# Tuning a minibinder against a Fusarium EthD domain protein

The target is an EthD domain-containing protein from the Fusarium solani species complex.

Target sequence: MATRQRLLRISFYSKRNPKLTEAGFRKHWTEIHAPLANKWLAKHGIIRYNQLHTPLSMKELGIGANPAFQHLPWLEYDGVAEFWTTDIQNLNRAFQDPYCLENVYPDEHELFDFASNRWNVGWEEVFVKDGKPVNPQAHQDTPT

Starting binder: NEELEFAYNILMKSIDLFFDFVEDKGGNFKEDDLGELEFHLRKIRRHSKYFLKELKKYLKEKEK

Co-folded model of the target and the binder:
């Protein structure tokens, strides 16, 4: 019998620093911040790092495909930084790294409206992968 | 030195983005542009400090 440890997904929802244009924000987050951060995250056991970009044009795309979505509140954020890892302490160790404190965290403070940040943590269950259905398998529970 | 090269490349990319911003405005900054101008300058300053830190590390290693 094979067991698989669940992947945790940690999401940070942020609004753009209002001093930046939309274009300026998108370009810096992708072209400067992401390369600045990706090796540091991988060093600390982050298995995947994604940026979800959620401009109002994406809201319009969704409503255009299904007008019923206009009755659901849109999350008013400009993007979400998403991290996957097997142990939440990997992310904590990443945040304590002097590289982060000196280079990544200050960049985030300038890029985002920091007071707007919200977050959550969850585990990922995958039921379609690469366009194919997958069935659930037994998971190893984490002792407390 | 791979770490020194990375720090240099990040600095140069920050400078390139600053000049792209300047070029997009044609050198004619309005008051609404000052926030983004400050953002660029702060980023260049931070990455310059990072590059200097890595350069000092490299030079100390060469003394051996």
């Amino acid at each position: 019998m094979a067991t698989r440890q669940r992947l945790l997904r940690i999401s940070f929802y942020s609004k753009r620093n209002p001093k930046l244009t939309e274009a300026g924000f998108r370009k810096h987050w992708t072209e400067i911040h992401a390369p600045l951060a990706n090796k540091w995250l991988a060093k600390h056991g982050i298995i995947r790092y994604n940026q979800l970009h959620t401009p109002l044009s994406m809201k319009e795309l969704g409503i255009g495909a299904n007008p019923a979505f206009q009755h659901l509140p849109w999350l008013e954020y400009d993007g979400v930084a998403e991290f996957w890892t097997t142990d939440i302490q990997n992310l904590n160790r990443a945040f304590q790294d002097p590289y982060c404190l000196e280079n990544v965290y200050p960049d985030e403070h300038e890029l985002f409206d920091f007071a707007s940040n919200r977050w959550n943590v969850g585990w990922e269950e995958v039921f379609v992968k690469d366009g194919k259905p997958v069935n659930p398998q037994a998971h190893q529970d984490t002792p407390t | 030195n791979e770490e020194l090269e990375f720090a240099y490349n990040i600095l140069m990319k920050s400078i390139d983005l600053f000049f792209d911003f300047v070029e997009d405005k044609g050198g004619n900054f309005k008051e609404d542009d000052l926030g983004e101008l400050e953002f660029h300058l702060r980023k260049i300053r931070r990455h310059s400090k990072y590059f200097l830190k890595e350069l000092k590390k490299y030079l100390k290693e060469k003394e051996k």

All structures and binding changes described here are computational predictions, not laboratory observations.

## The binder's first helix

Problem: The binder's Phe6 rests against the target's Pro35. What happens on changing phenylalanine 6 to isoleucine?

Solution: The variant is predicted to bind more weakly than the starting design, our baseline. It has no reliable pose, but a branched side chain may suit proline less well than a flat ring.

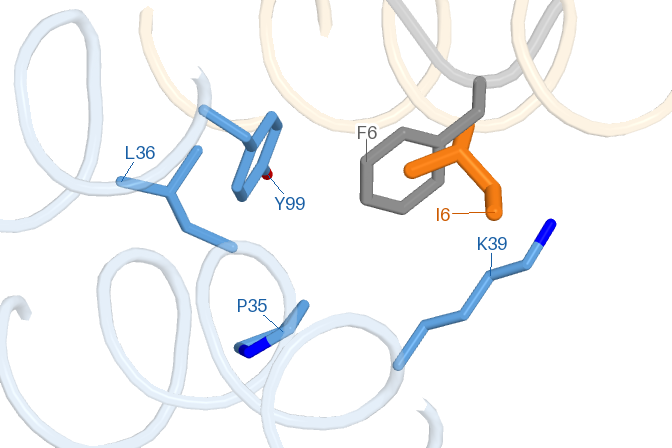
Phenylalanine 6 to isoleucine, with the old side chain in gray, the new in orange, and target residues including Pro35 and Leu36 in blue. In every panel, a dashed line is a polar contact in that particular model; the description keeps to bonds found in a majority of the models.

Problem: The binder's Asp20 forms a salt bridge with the target's Lys27. How does aspartate 20 to arginine fare?

Solution: The change is computed to be unfavorable, and the binder's placement becomes uncertain. Putting a positive charge opposite lysine probably turns attraction into repulsion.

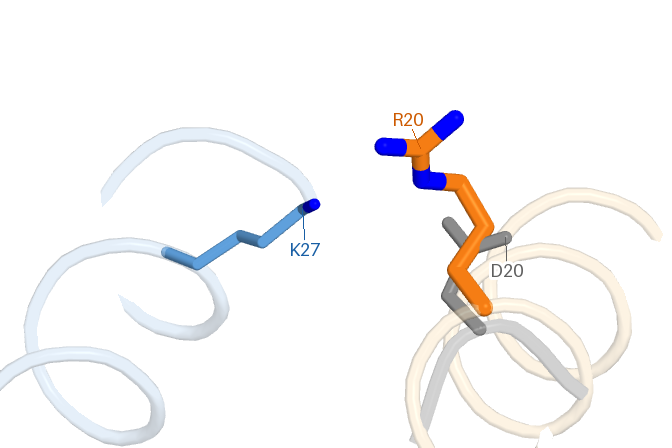
Aspartate 20 to arginine, with the target's Lys27.

## Contacts across both helices

Problem: The binder's Lys13 lies against the target's Glu31 and Ile32, and its Tyr50 against Tyr99 and Asn103. What about lysine 13 to tyrosine with tyrosine 50 to tryptophan?

Solution: The modelled interaction gets weaker, with no dependable pose. Both changes add bulk, though this variant cannot separate their effects.

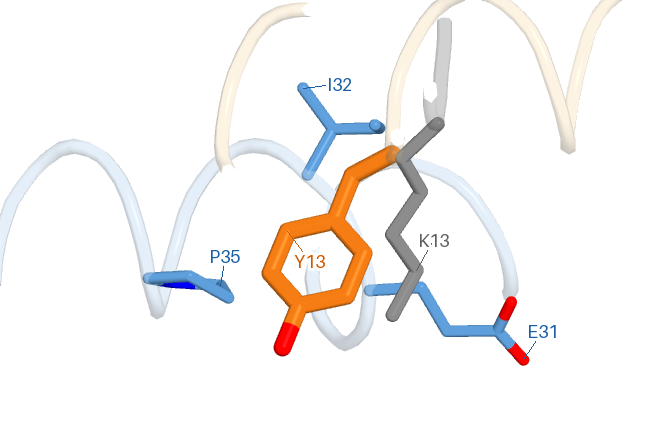
Lysine 13 to tyrosine, with the target's Glu31, Ile32 and Pro35.

Problem: The binder's Phe6 touches the target's Pro35, while its Glu36 meets Leu20 and hydrogen-bonds to Thr21. What follows from phenylalanine 6 to tyrosine plus glutamate 36 to leucine?

Solution: The pair is predicted to impair binding, and the pose is uncertain. Leucine's side chain cannot hydrogen-bond, which may contribute.

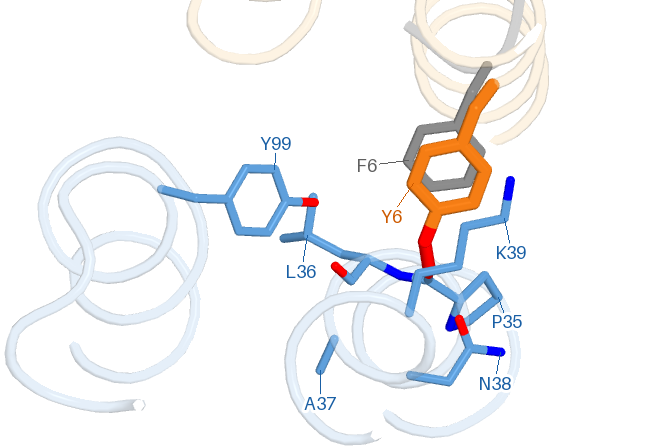
Phenylalanine 6 to tyrosine, with target residues including Pro35, Leu36 and Lys39.

Problem: The binder's Leu17 contacts the target's Lys27 and Ile32. Its Arg46 lies along Pro106 and forms salt bridges with Asp107 and Glu110. How do leucine 17 to aspartate and arginine 46 to serine fare together?

Solution: This variant scores below the baseline and has no convincing placement. Losing arginine's charge pairing or putting an acid beside Ile32 could each be responsible.

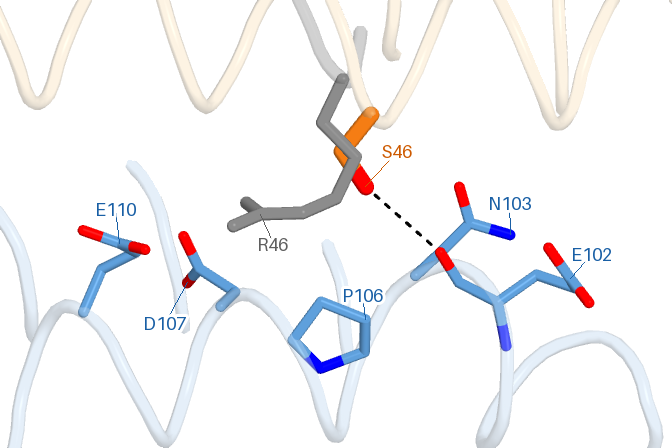
Arginine 46 to serine, with target residues including Pro106, Asp107 and Glu110.

## The second helix and the periphery

Problem: The binder's His40 has no lasting contact with the target. Does histidine 40 to glutamate matter?

Solution: Binding is predicted to be weaker, and the pose becomes unreliable. No lost contact explains this.

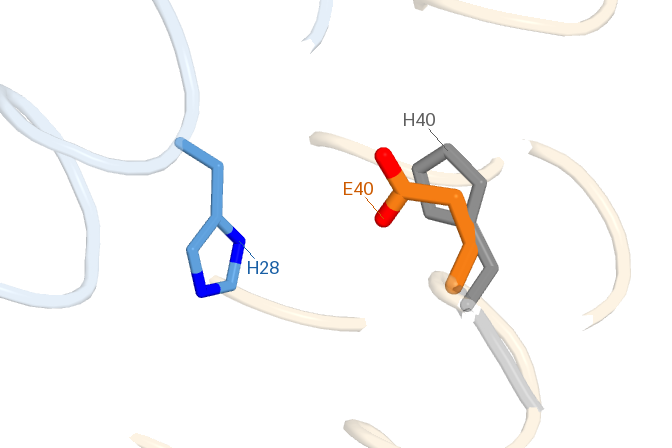
Histidine 40 to glutamate, with the target's His28.

Problem: The binder's His47 only grazes the target's Ile32 and Leu36. What does histidine 47 to phenylalanine do?

Solution: The variant is predicted to bind more tightly and becomes the baseline. Phe47 settles against both residues, and its nonpolar ring probably suits this hydrophobic patch better. The binder's Ile10 also shifts from Leu36 to Ile32, and its Arg42 gains a salt bridge with Glu110.

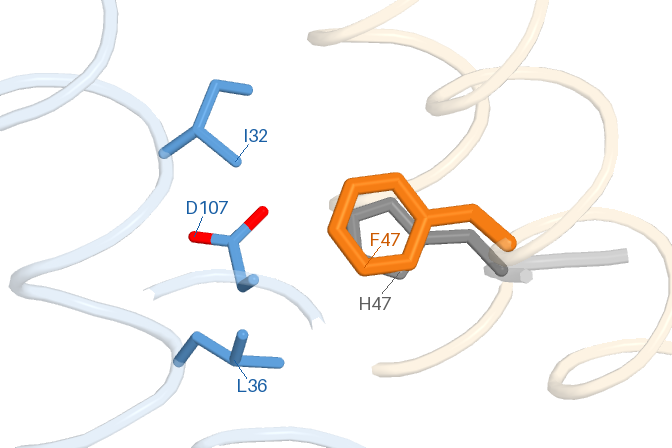
Histidine 47 to phenylalanine, with the target's Ile32, Leu36 and Asp107.

Problem: The binder's Phe18 makes no steady target contact. What comes of phenylalanine 18 to lysine?

Solution: The change is computed to be unfavorable. Lys18 also stays clear of the target, so contacts offer no explanation. The ring may support the binder's own fold.

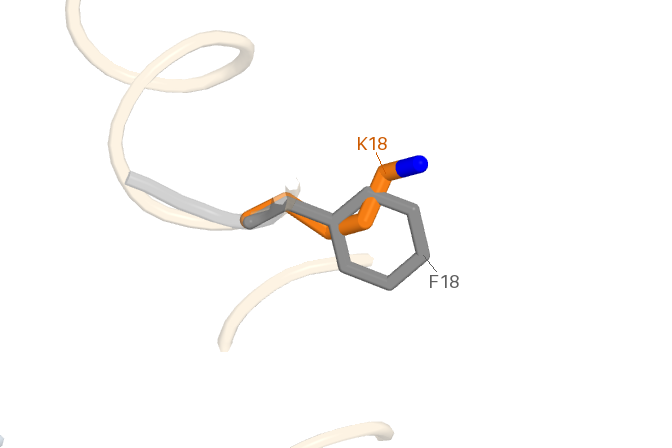
Phenylalanine 18 to lysine, with no target residue close enough to show.

Problem: The binder's Leu34 likewise has no persistent partner on the target. What about leucine 34 to tyrosine?

Solution: The modelled interaction gets stronger, and Tyr34 joins the baseline. It makes no steady target contact, and the binder's Arg42 loses its salt bridge to Glu110, so the contacts leave the gain unexplained.

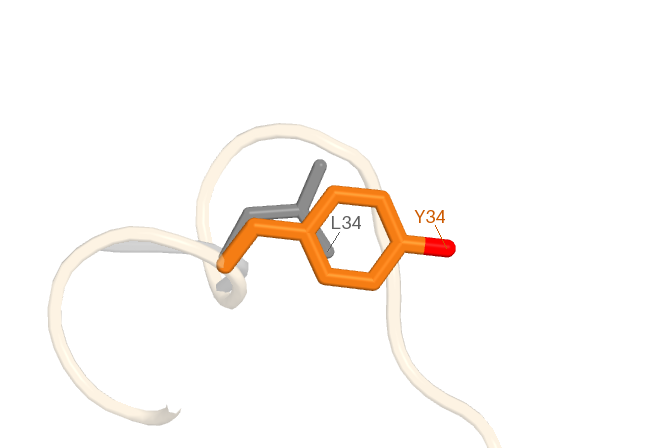
Leucine 34 to tyrosine, with no target residue near enough to appear.

## Around the target's Ile32, Thr21 and Asp107

Problem: The binder's Leu17 meets the target's Lys27 and Ile32, while its Arg46 contacts Pro106 and pairs with Asp107 and Glu110. What happens with leucine 17 to tryptophan and arginine 46 to tyrosine?

Solution: The variant is predicted to bind far more weakly, with no trustworthy pose. Crowding and lost salt bridges are both plausible causes. Both variants that replace Arg46 fare poorly, but each also alters position 17.

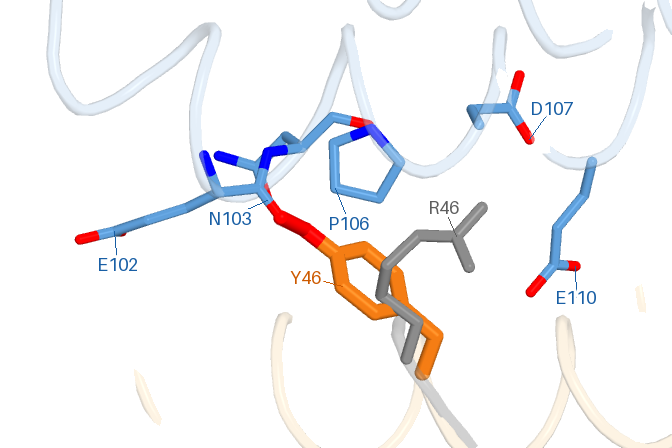
Arginine 46 to tyrosine, with target residues including Pro106, Asp107 and Glu110.

Problem: In this baseline, the binder's Lys13 rests on the target's Glu31 and Ile32 and forms a salt bridge with Glu31. What does lysine 13 to tyrosine do alone?

Solution: It is predicted to impair binding severely, leaving the pose uncertain. Lysine probably fits because it combines a flexible nonpolar stem with a positive tip, and tyrosine has neither.

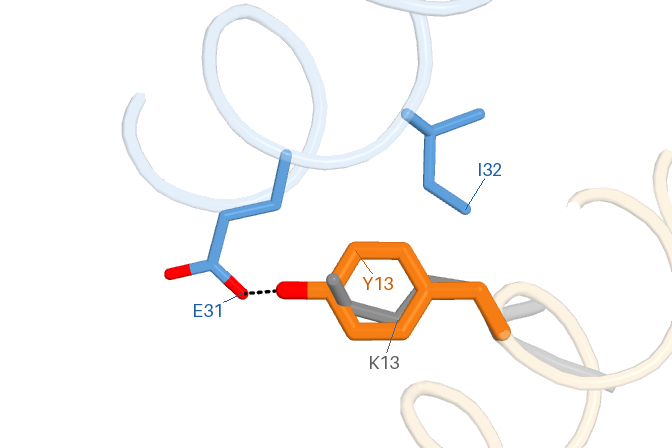
Lysine 13 to tyrosine, with the target's Glu31 and Ile32.

Problem: The binder's Leu17 still sits against the target's Lys27 and Ile32. How does leucine 17 to methionine compare?

Solution: It scores about level with the baseline, which keeps leucine. Met17 holds those contacts and reaches His28. Elsewhere, the binder's Glu36 gains a backbone hydrogen bond to Lys19, while its Lys43 loses salt bridges to Asp107 and Glu110. These shifts may offset each other.

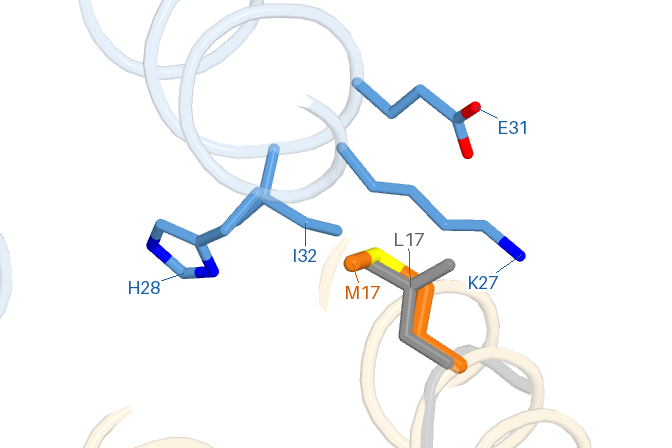
Leucine 17 to methionine, with the target's Lys27, His28, Glu31 and Ile32.

Problem: The binder's Glu36 leans on the target's Leu20 and hydrogen-bonds to Thr21's backbone and side chain. What follows from glutamate 36 to serine?

Solution: The modelled interaction gets weaker. Ser36 bonds to the backbone of the target's Lys19 instead, and the binder's Arg46 packs less against Asp107. This loop seems to need a side chain that is both long and polar.

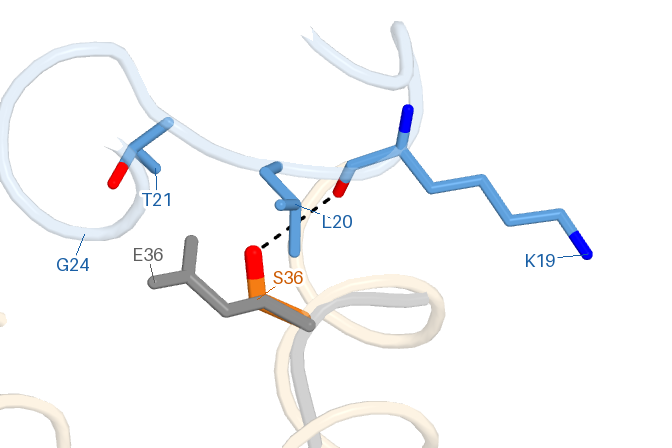
Glutamate 36 to serine, with the target's Lys19, Leu20, Thr21 and Gly24.

Problem: The binder's Ser14 just brushes the target's Ile32. What is the effect of serine 14 to tyrosine?

Solution: The change is computed to be strongly unfavorable, and no reliable pose emerges. There is probably too little room for a large ring between the two proteins here.

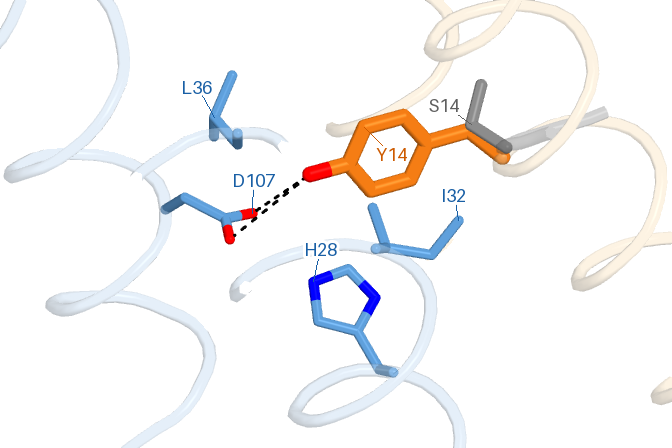
Serine 14 to tyrosine, with the target's His28, Ile32, Leu36 and Asp107.

Problem: The binder's Phe6 now contacts the target's Pro35 and Leu36. Its Lys43 lies against His28 and Asp107, hydrogen-bonds to Asp107's backbone, and forms salt bridges with Asp107 and Glu110. What about phenylalanine 6 to histidine with lysine 43 to alanine?

Solution: The pair is predicted to improve binding greatly, and both changes enter the baseline. His6 hydrogen-bonds to Pro35's backbone, while Ala43 only skims His28. The binder's Ile10 moves from Ile32 to Pro35 and Leu36. Its Arg42 trades packing against Glu110 for a salt bridge, and its Arg46 loses the bridge to Glu110. The new hydrogen bond or relief of crowding at position 43 could help, but neither change is tested alone.

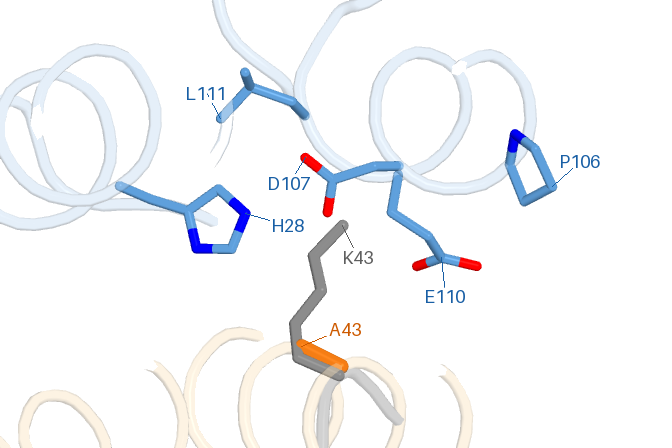
Lysine 43 to alanine, with target residues including His28, Asp107 and Glu110.

## The edges of the interface

Problem: The binder's Leu17 now touches the target's Lys27, His28 and Ile32. What does leucine 17 to asparagine do?

Solution: Predicted binding is essentially unchanged, so leucine stays. Asn17 keeps Lys27 and Ile32 but loses His28, suggesting that this site tolerates a neutral polar residue of similar size.

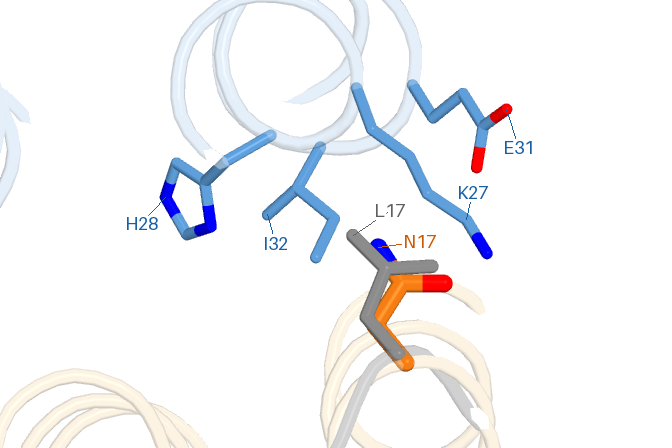
Leucine 17 to asparagine, with the target's Lys27, His28, Glu31 and Ile32.

Problem: The binder's Tyr50 rests on the target's Tyr99 and Asn103. How does tyrosine 50 to methionine fare?

Solution: The change is computed to be roughly neutral and is not kept. Met50 retains Asn103 and exchanges Tyr99 for Leu36, apparently an even trade.

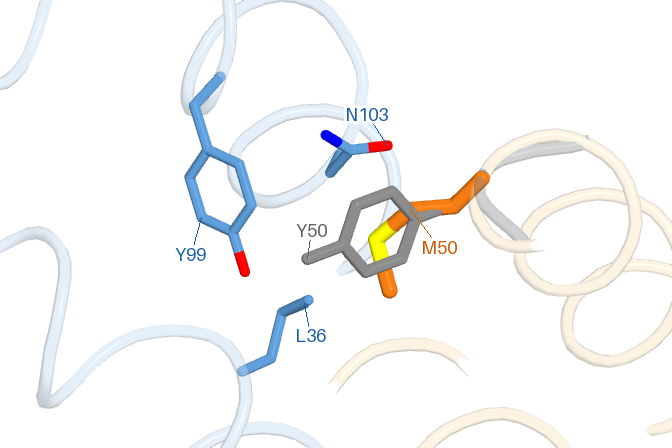
Tyrosine 50 to methionine, with the target's Leu36, Tyr99 and Asn103.

Problem: The binder's Leu59 has no steady target contact. Does leucine 59 to lysine make a difference?

Solution: The modelled interaction barely changes, and the baseline stands. Lys59 also stays off the target, probably explaining the tolerance. The binder's Arg42 regains packing against Glu110, while its Lys13 loses the salt bridge to Glu31.

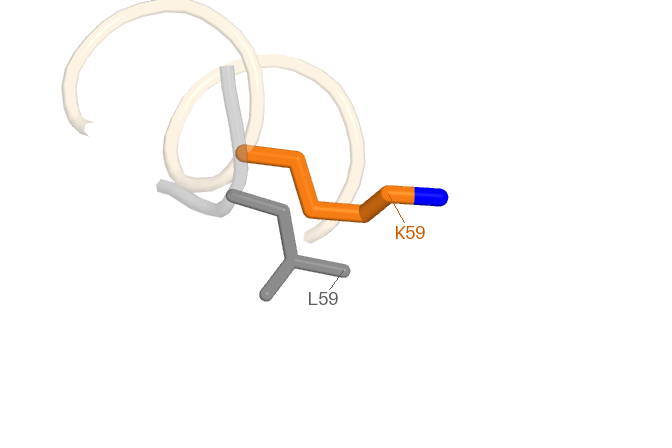
Leucine 59 to lysine, with no target residue within range.

Problem: The binder's Leu17 contacts the target's Lys27, His28 and Ile32, while its Asp24 has no lasting partner there. What about leucine 17 to asparagine plus aspartate 24 to glutamate?

Solution: This variant scores about the same as the baseline and is set aside. Asn17 again gives up only His28, and Glu24 keeps the same charge without engaging the target.

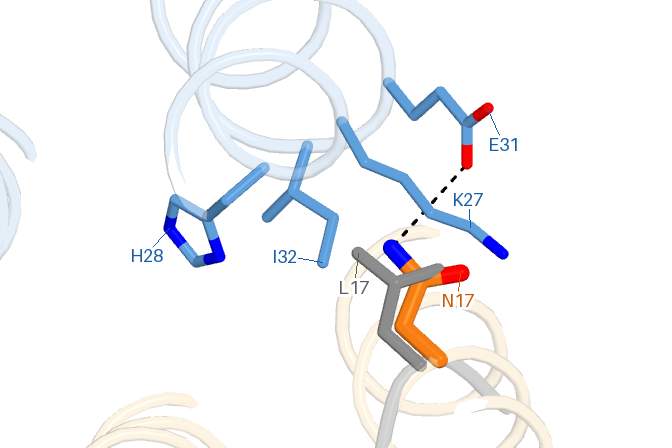
Leucine 17 to asparagine, with the target's Lys27, His28, Glu31 and Ile32.

## What this target wants

The best design carries histidine 47 to phenylalanine, leucine 34 to tyrosine, phenylalanine 6 to histidine and lysine 43 to alanine. It is predicted to bind far more tightly than the starting design, with a confidently modelled interface.

Final binder: NEELEHAYNILMKSIDLFFDFVEDKGGNFKEDDYGELEFHLRAIRRFSKYFLKELKKYLKEKEK

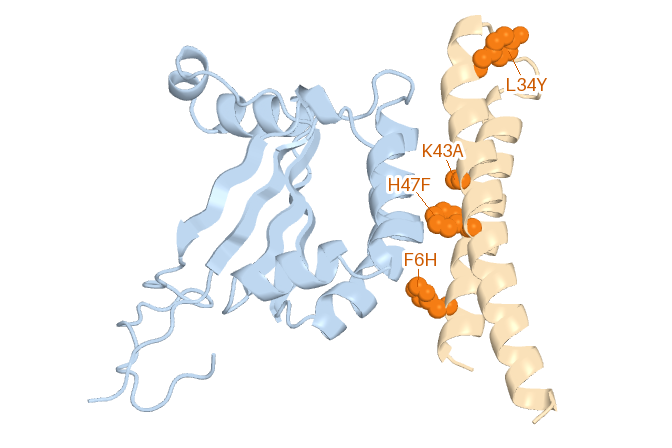
The final complex, with the target in pale blue, the binder in pale orange and the changed side chains as orange spheres.

The predictions favor nonpolar cover for the target's Ile32, Pro35 and Leu36, supplied by the binder's Phe47 and Ile10. The binder's Phe39, never varied, covers Leu20, His28 and Leu111. His6 and Ala43 are favored as a pair, and Tyr34 for reasons that remain unclear.

Around this core, the models favor complementary polar groups: the binder's Lys13 facing Glu31, Asp20 facing Lys27, and a long, hydrogen-bonding Glu36 at Thr21. The binder's Arg42, Arg46 and Lys53 meet the acidic Glu110, Asp107 and Glu102, though their individual contributions are untested. Binder position 17 accepts leucine, methionine or asparagine, and position 50 tyrosine or methionine.

The predictions argue most strongly against tyrosine at binder positions 13 and 14. They also disfavor isoleucine at 6, lysine at 18, arginine at 20, serine at 36 and glutamate at 40, and urge caution in replacing Arg46.